# Mutating a nanobody against maize NUP96

The surface this nanobody covers on the maize nuclear pore protein NUP96 is mostly helical, with one short loop. Exposed hydrophobic side chains sit among polar and charged ones, many of them acidic. All structures here are computed, and every verdict on binding comes from a prediction, with no experiment behind it.

Target sequence: MHEALALYHEYYGDKQGALENLIQCGNWKKAHTIFVTSVAHSMFLSSNHQEVWRITSALENHKYEIADWDLGAGIYIDFYVLKNSMQERNAMDDSGSLEEMSESCGSFFGRLNESLLVWGSKLPVESRACYSKMAEELCALLVDTPSETLNLPMGCLLMMLNAPVPDESRSSYLQDALSVFTEILCSDP

Starting nanobody: QVQLQESGGGLVQAGGSLRLSCAVSGSISRLYRMDWYRQAPGKQRELVASLILNDYTYYADSVKGRFTITRDNAKNTVYLQMNSLKPEDTAVYYCHALVLLRGPNGEFAFYWGQGTQVTVSS

The two are predicted to dock like this:
């Protein structure tokens, strides 16, 4: 039943309806592929983050059946985890977790770039916009963090320089990143 | 509501081992991150270990090679295996967790446990 409904929805271009029926019939690999290539970007860019969470959580229960999980739907979950972790650190004013956050963000930015490479043309251009927005939000949170070590500020700058940003935003983003780097260097007494 | 309860603390001689547990109870959909912090008398609370998304682990330099963080997904429980304990490991150990709350809209939230005392005698 649900497999036939998924084909019906896909025929009429209803990607979310196809996704919902694939989840119901337990076709996790196809559900994941449709989510990553056709649904996730529109939900994320329209700030429908609660739906992104629900779908990724349902798929996550079966992630060991999804070979491309870490570079697909896993990207969205990891972004939310990092964002919430950094917001908590900033609210606690606790410098003890800064090294862990810097390492996690660096790894995540590497995974964003690898995801774009591995999926290639299967990812719509809107997914690049999603990844760029993720990188911008995490970088903004890192810039707002007080730093007392040169290693941490340098690590933040390297992550910002490696963030996947659209060409149209590249000059502005690079100017902001360079401004952060200059501020860090000039604050060393 | 969500509660974190540490257990497994106590008194142990230097060189000994302890296994701390942190059980997460309440209406949660998923446990995404667990941290162990410790606070020695007169010192700032410090991050000891993290387990993030089951794949990434972090350890403070002072405990690398001696401590191991693991989880039991079926029990929503996270463990800290502490080997080769030293007197400087004496502290109150706290678990700290990021959960996704159960509900129609889901919400990330952080919670703290109340702490468990670890004392390592020389």
């Amino acid at each position: 039943m649900h497999e036939a409904l998924a084909l019906y929805h896909e025929y009429y271009g209803d990607k979310q309806g196809a996704l919902e029926n694939l989840i119901q019939c337990g076709n996790w690999k196809k559900a994941h592929t449709i989510f990553v290539t056709s649904v996730a970007h529109s939900m994320f860019l329209s700030s429908n983050h609660q739906e992104v969470w629900r779908i990724t959580s349902a798929l996550e229960n079966h992630k060991y059946e999804i070979a491309d999980w870490d570079l697909g739907a896993g990207i969205y979950i990891d972004f939310y985890v990092l964002k919430n972790s950094m917001q908590e650190r900033n609210a606690m004013d606790d410098s003890g977790s800064l090294e862990e956050m810097s390492e996690s963000c660096g790894s995540f930015f590497g995974r964003l770039n690898e995801s774009l490479l591995v999926w290639g043309s299967k990812l719509p251009v809107e997914s690049r916009a999603c990844y760029s927005k993720m990188a911008e939000e995490l970088c903004a949170l890192l810039v707002d963090t007080p730093s007392e070590t040169l290693n941490l500020p340098m690590g933040c700058l390297l992550m910002m320089l490696n963030a996947p940003v659209p060409d149209e935003s590249r000059s502005s983003y690079l100017q902001d990143a360079l401004s952060v780097f200059t501020e860090i260097l000039c604050s060393d007494p | 509501q969500v509660q974190l309860q540490e257990s497994g603390g106590g008194l142990v001689q230097a060189g000994g081992s302890l296994r701390l547990s942190c059980a997460v109870s309440g209406s949660i959909s998923r446990l995404y991150r667990m941290d162990w912090y410790r606070q020695a008398p007169g010192k700032q609370r410090e991050l000891v270990a993290s387990l993030i998304l089951n794949d990434y682990t972090y350890y403070a330099d002072s405990v690398k090679g001696r401590f191991t963080i693991t989880r039991d997904n079926a029990k929503n429980t996270v463990y800290l295996q502490m080997n080769s304990l030293k007197p400087e490991d004496t502290a109150v150990y706290y678990c700290h967790a990021l959960v996704l709350l159960r509900g129609p809209n889901g919400e990330f939230a952080f919670y703290w446990g109340q702490g468990t005392q670890v004392t390592v005698s020389s």

Residues are numbered sequentially along each chain, without an antibody numbering scheme. Each step mutates the nanobody's parent sequence, the best design so far, and is compared with it.

## Step 1: R30S

In CDR1, R30 forms a salt bridge with target E60 and a hydrogen bond to target N61. With serine there, the nanobody is a far poorer predicted binder and has no reliable pose. Serine is short and uncharged, so the lost salt bridge is a likely cause in this background.

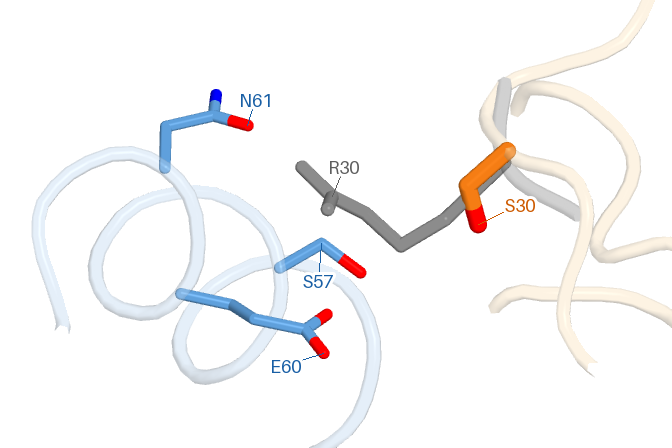
R30S near target S57, E60 and N61, with the old side chain gray, the new one orange and target residues blue. Here and below, any dashes link polar atoms that lie close in one sampled model; the text follows the consensus of the predictions, so the two can differ.

## Step 2: G106P

G106, in CDR3, only grazes target W53. Proline gives a better predicted binder and joins the parent sequence.

It brushes target Q50 and W53, while binder F108 loses contact with target V81. These contacts hardly explain the gain; proline may instead stiffen the loop in a useful shape.

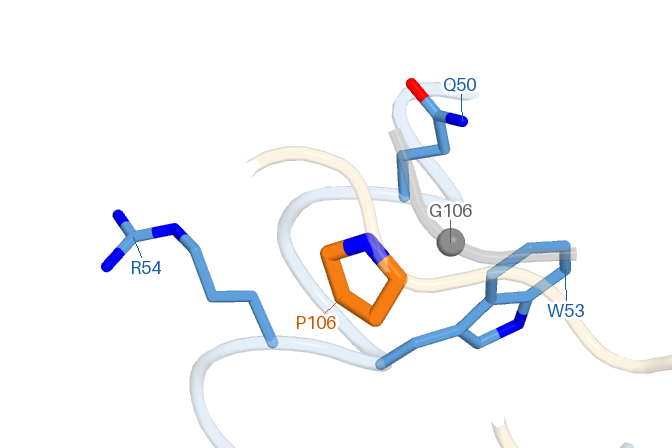
G106P beside target Q50, W53 and R54.

## Step 3: Y32F + L53I

Binder Y32 hydrogen-bonds to target E60 and lies against target I77 and V81, while L53 in CDR2 rests on target D78. The pair makes a much poorer predicted binder, with no dependable placement. Either the missing hydroxyl or isoleucine's branching near the backbone could be responsible.

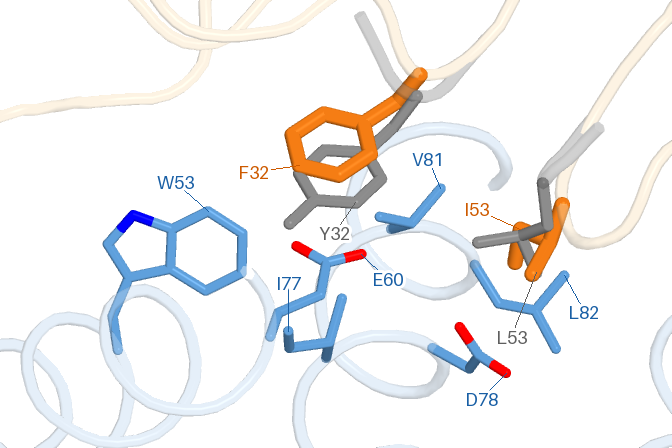
Y32F + L53I with target E60, I77, D78 and V81.

## Step 4: R30Y + Y32Q + P106G + F108L

Binder R30 and Y32 both hold target E60, P106 skims target Q50 and W53, and F108 sits against target W53, Y80 and N84. This variant is a far poorer predicted binder, and its position is uncertain. It removes a charge, replaces two aromatic rings and undoes the proline, so no single mutation can be blamed.

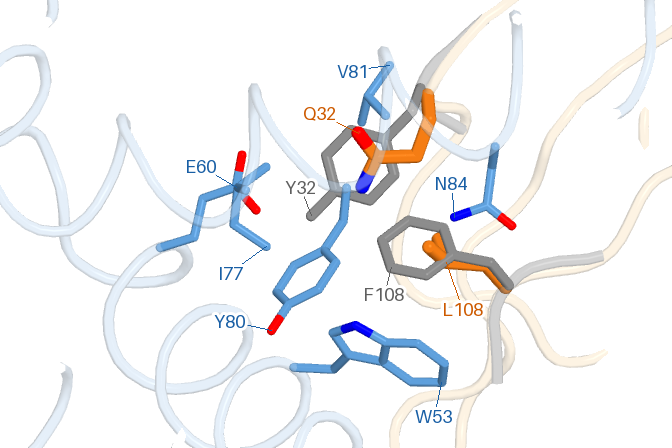
F108L and Y32Q among target W53, E60, I77, Y80 and N84.

## Step 5: Y32F

This time Y32 changes alone, giving up the hydroxyl on a side chain that contacts target E60, I77 and V81. The result is a much poorer predicted binder without a credible pose.

Since the ring remains, the hydrogen bond to target E60 probably matters. This mutation could also account for step 3, leaving the effect of L53I unknown.

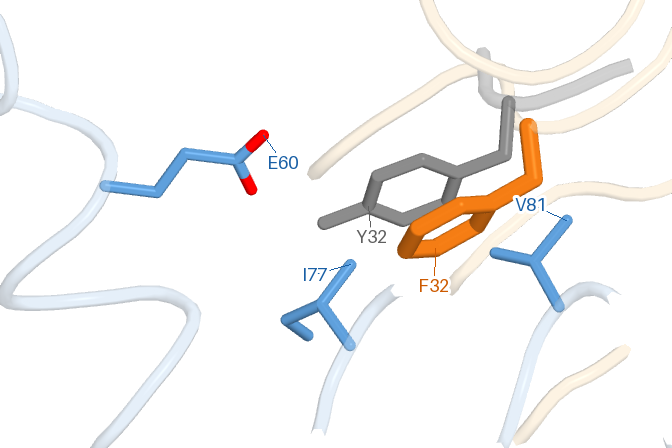
Y32F next to target E60, I77 and V81.

## Step 6: H96L + F110K

In CDR3, H96 hydrogen-bonds to target E88 and touches target M92, and F110 covers target N84, S85 and E88. Mutating both yields a far poorer predicted binder with no settled position. Lysine might seem to suit a nearby glutamate, but it may not make up for losing a flat ring and a hydrogen bond together.

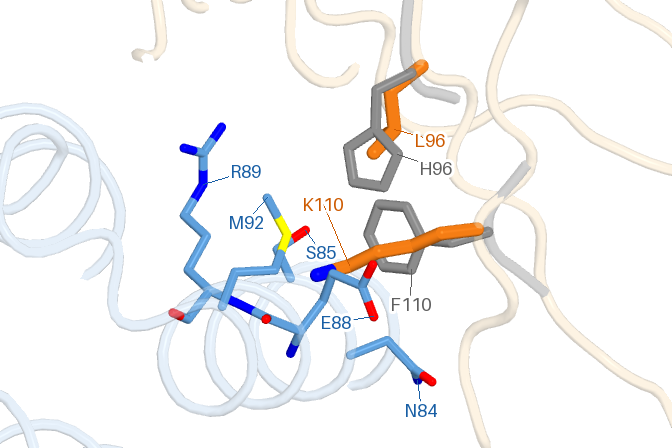
F110K + H96L facing target N84, S85, E88 and M92.

## Step 7: L98S + P106F

Binder L98 nestles against target V81 and N84, and P106 lightly meets target Q50 and W53. Here the nanobody becomes a much poorer predicted binder, and no convincing complex emerges. Serine could leave a gap over the target's valine, or phenylalanine could cost the loop its shape.

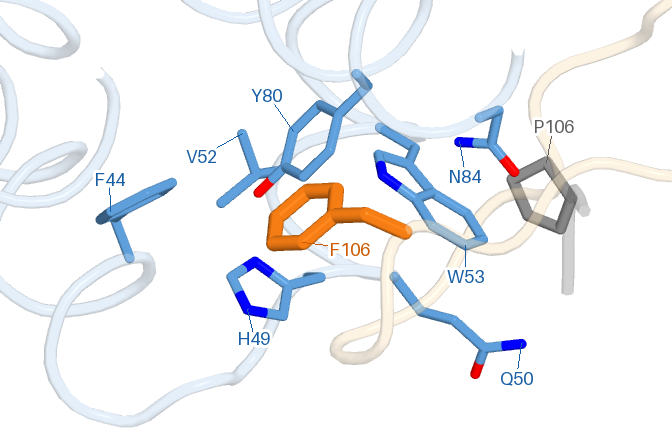
P106F near target Q50, W53 and Y80.

## Step 8: Y56F + F108M

In the parent sequence, Y56 of CDR2 hydrogen-bonds to target S107, and F108 leans on target W53, Y80 and N84. The double mutant is a better predicted binder, so both mutations are carried forward.

Binder F56 now lies along target E103, S104 and S107. M108 keeps the phenylalanine's partners and adds target V81. Binder L100 gains contact with target W53, while L98 loses target N84. Flexible methionine may fit this hydrophobic patch more closely than a rigid ring, though the credit could belong to either mutation.

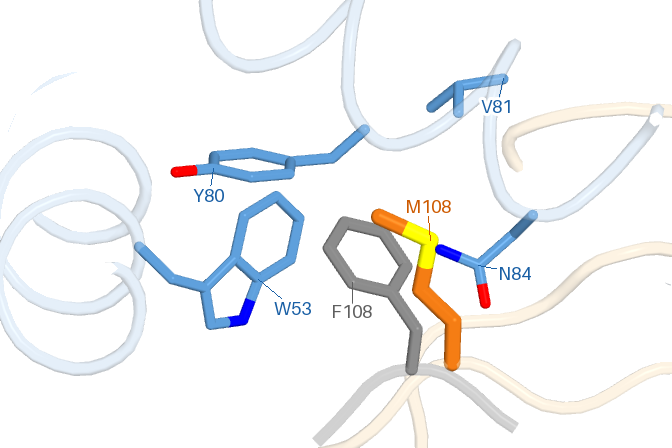
F108M against target W53, Y80, V81 and N84.

## Step 9: R30G + D35T + I52L + M108R

Binder R30 and D35 form salt bridges with target E60 and R89, respectively. I52 just reaches target E100 and S104, and M108 occupies the patch around target W53 and V81. Together the mutations produce a far poorer predicted binder that cannot be placed reliably. Removing two salt bridges and putting a charge on a hydrophobic surface are both plausible costs.

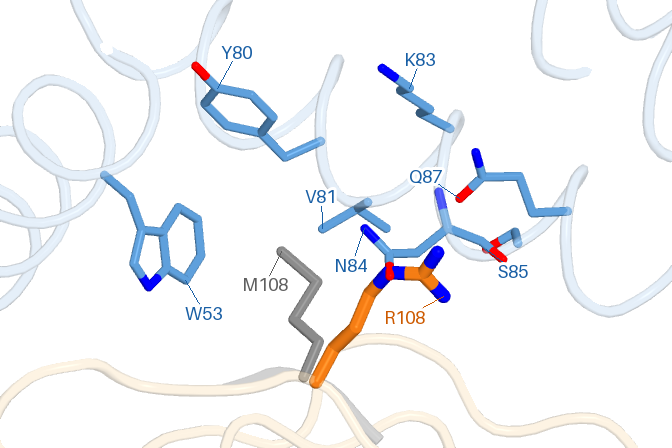
M108R among target W53, Y80, V81 and N84.

## Step 10: I52L

Now I52, the CDR2 residue in faint contact with target E100 and S104, is mutated by itself. Small as the change is, it gives a much poorer predicted binder.

The nanobody adopts a different pose, with L52 against target W53 and N84. The old contacts do not explain such a large response.

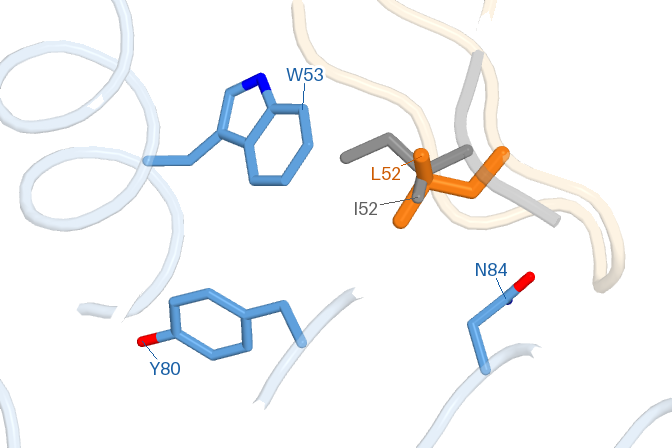
I52L with target W53, Y80 and N84.

## Step 11: L53F + Y58E

Binder L53 sits on target D78 and V81, and Y58 spreads over target E99, E100 and E103. A far poorer predicted binder results, with no trustworthy pose. A glutamate facing this acidic stretch would probably be repelled, although the bulkier residue at binder position 53 may contribute.

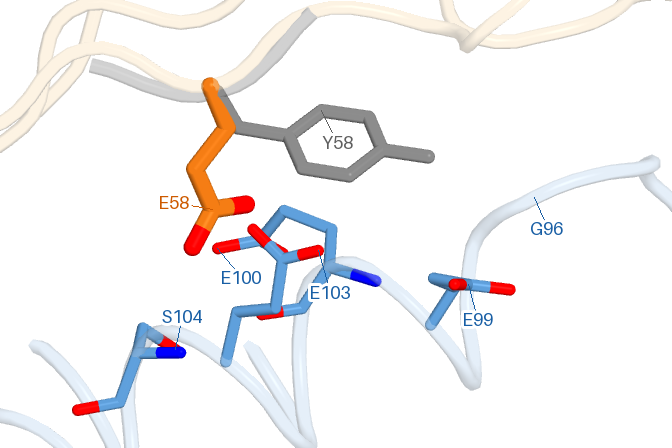
Y58E facing target E99, E100 and E103.

## Step 12: R30S + R33V + M34A + N54Y

Binder R30 pairs with target E60. R33 touches target S85 and pairs with target E100, but also lies near the positive target R89. Binder M34 and N54 have no consistent partners. The variant is about as good a predicted binder as the parent sequence, which stays in place.

Binder S30 grazes target E60, V33 grazes target V81, S85 and R89, and Y54 hydrogen-bonds to target W69. R30S was very costly alone, so its salt bridge appears dispensable in some backgrounds. Relief of the repulsion at target R89, or the new tyrosine, may compensate.

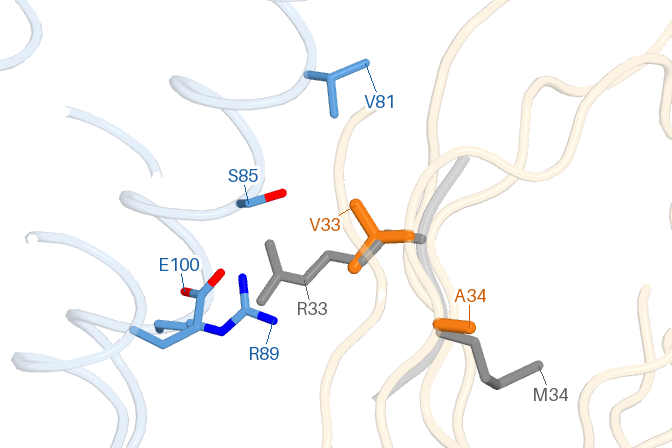
R33V and M34A near target V81, S85, R89 and E100.

## Step 13: Y32H + R33E + L98Y + F110K

Binder Y32 hydrogen-bonds to target E60, R33 bridges to target E100, L98 touches target V81, and F110 rests on target S85 and E88. This combination is a much poorer predicted binder, lacking a clear pose. Histidine may fall short of target E60, and binder E33 could repel target E100, but the causes cannot be separated.

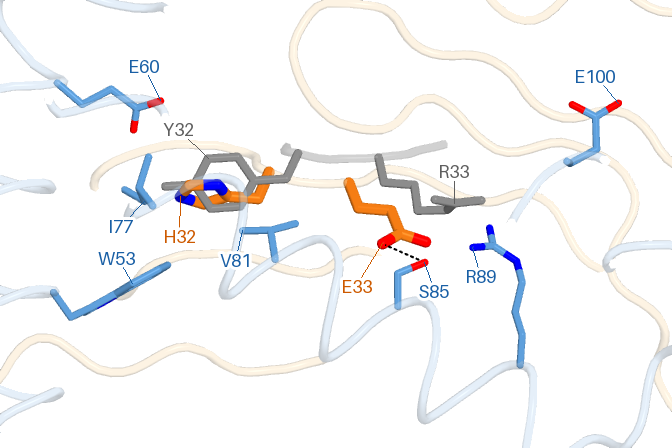
Y32H and R33E with target E60, V81, R89 and E100.

## Step 14: S50T + L98F

S50 in CDR2 is in marginal contact with target R89 and E100, and binder L98 meets target V81. Enlarging both leaves a far poorer predicted binder whose placement is unresolved. Crowding at either position is a possible reason.

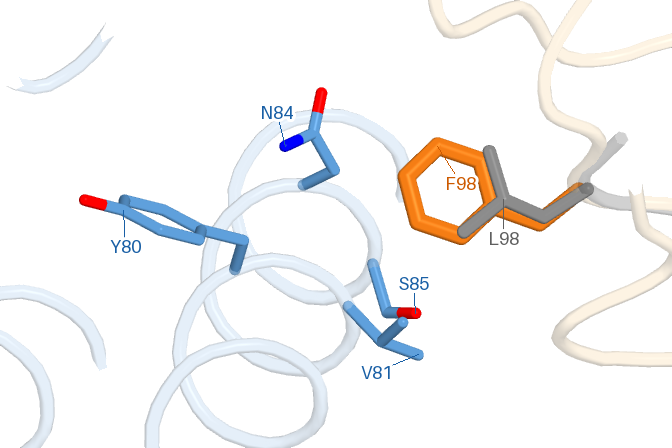
L98F beside target Y80, V81, N84 and S85.

## Step 15: I52T + F110L

Binder I52 skims target E100 and S104, while F110 lies across target S85 and E88. With these smaller side chains, the design is a much poorer predicted binder and finds no firm pose. Every variant replacing F110 has fared badly, suggesting that its ring is useful, but each also carried other mutations.

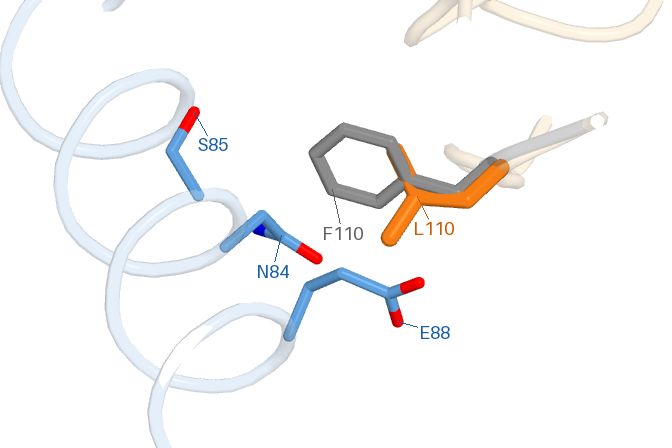
F110L near target N84, S85 and E88.

## Step 16: R33V + I52L + N54Y + D55G

Binder R33 lies between an attractive target E100 and a repulsive target R89. I52 has only its light contacts with target E100 and S104, and binder N54 and D55 make no lasting ones. This set is a better predicted binder and becomes the parent sequence.

Binder Y54 hydrogen-bonds to target D78 and fits against target S104, S107, F108 and R111. L52 settles on target E100 and M101, V33 makes only light contacts, and G55 has no steady partner. Nearby, the backbone of binder L53 gains a hydrogen bond to target S104, while F56 loses target S107.

I52L was harmful alone, and R33V and N54Y appeared in a variant that brought no gain, so the mutations probably cooperate. Glycine may let CDR2 bend to seat the tyrosine, and it also removes a negative charge from an interface with an acidic target.

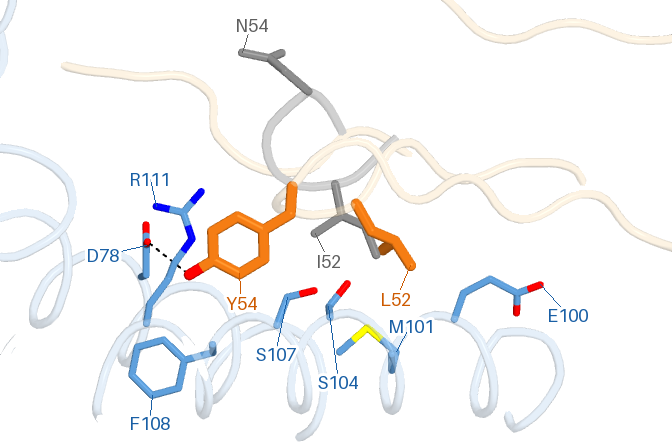
N54Y and I52L among target D78, E100, M101, S104, F108 and R111.

## Step 17: L52N + G103Y + N105Q + P106S

Binder L52 contacts target E100 and M101. In CDR3, G103 brushes target R54, N105 brushes target Q50, and P106 rests on target W53 and R54. The variant comes out a far poorer predicted binder.

It does make new contacts: binder N52 hydrogen-bonds to target E100 and S104, Y103 meets target R54, and Q105 forms a backbone hydrogen bond with target Q50. However, S106 makes only light contact, binder L53 loses its bond to target S104, and M108 loses target I77. The added polar bonds may not repay the lost packing and loop rigidity.

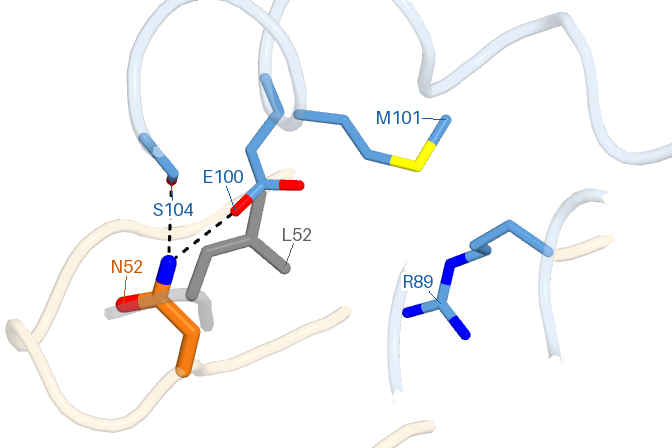
L52N with target R89, E100, M101 and S104.

## What this NUP96 surface wants

The best design comes from step 16 and carries R33V + I52L + N54Y + D55G + Y56F + G106P + F108M. It is a far better predicted binder than the starting nanobody, with a confidently modelled interface.

Final sequence: QVQLQESGGGLVQAGGSLRLSCAVSGSISRLYVMDWYRQAPGKQRELVASLLLYGFTYYADSVKGRFTITRDNAKNTVYLQMNSLKPEDTAVYYCHALVLLRGPNPEMAFYWGQGTQVTVSS

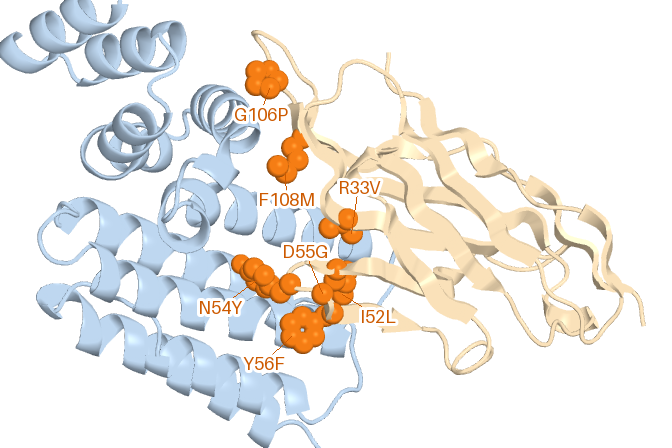
The final complex, with the target pale blue, the binder pale orange and side chains that differ from the start shown as orange spheres.

The predictions favor hydrophobic cover for target W53, I77, Y80 and V81, supplied by binder L98, L100 and M108, with proline at position 106. At target E60 they favor binder Y32 with its hydroxyl intact, supported by R30, whose importance depends on the background.

In CDR2, they favor L52, Y54 and G55 as a group, alongside V33 in CDR1. The tyrosine reaches target D78 and F108, and binder F56 and Y58 lie along the neighboring surface. Binder D35 pairs with target R89, and H96 and F110 meet target E88, though none was tested alone.

The predictions argue against removing the Y32 hydroxyl or introducing I52L by itself. Less directly, they disfavor a charge on the hydrophobic patch, an acid facing the target's glutamates, resizing binder L98, and trading close packing for extra hydrogen bonds.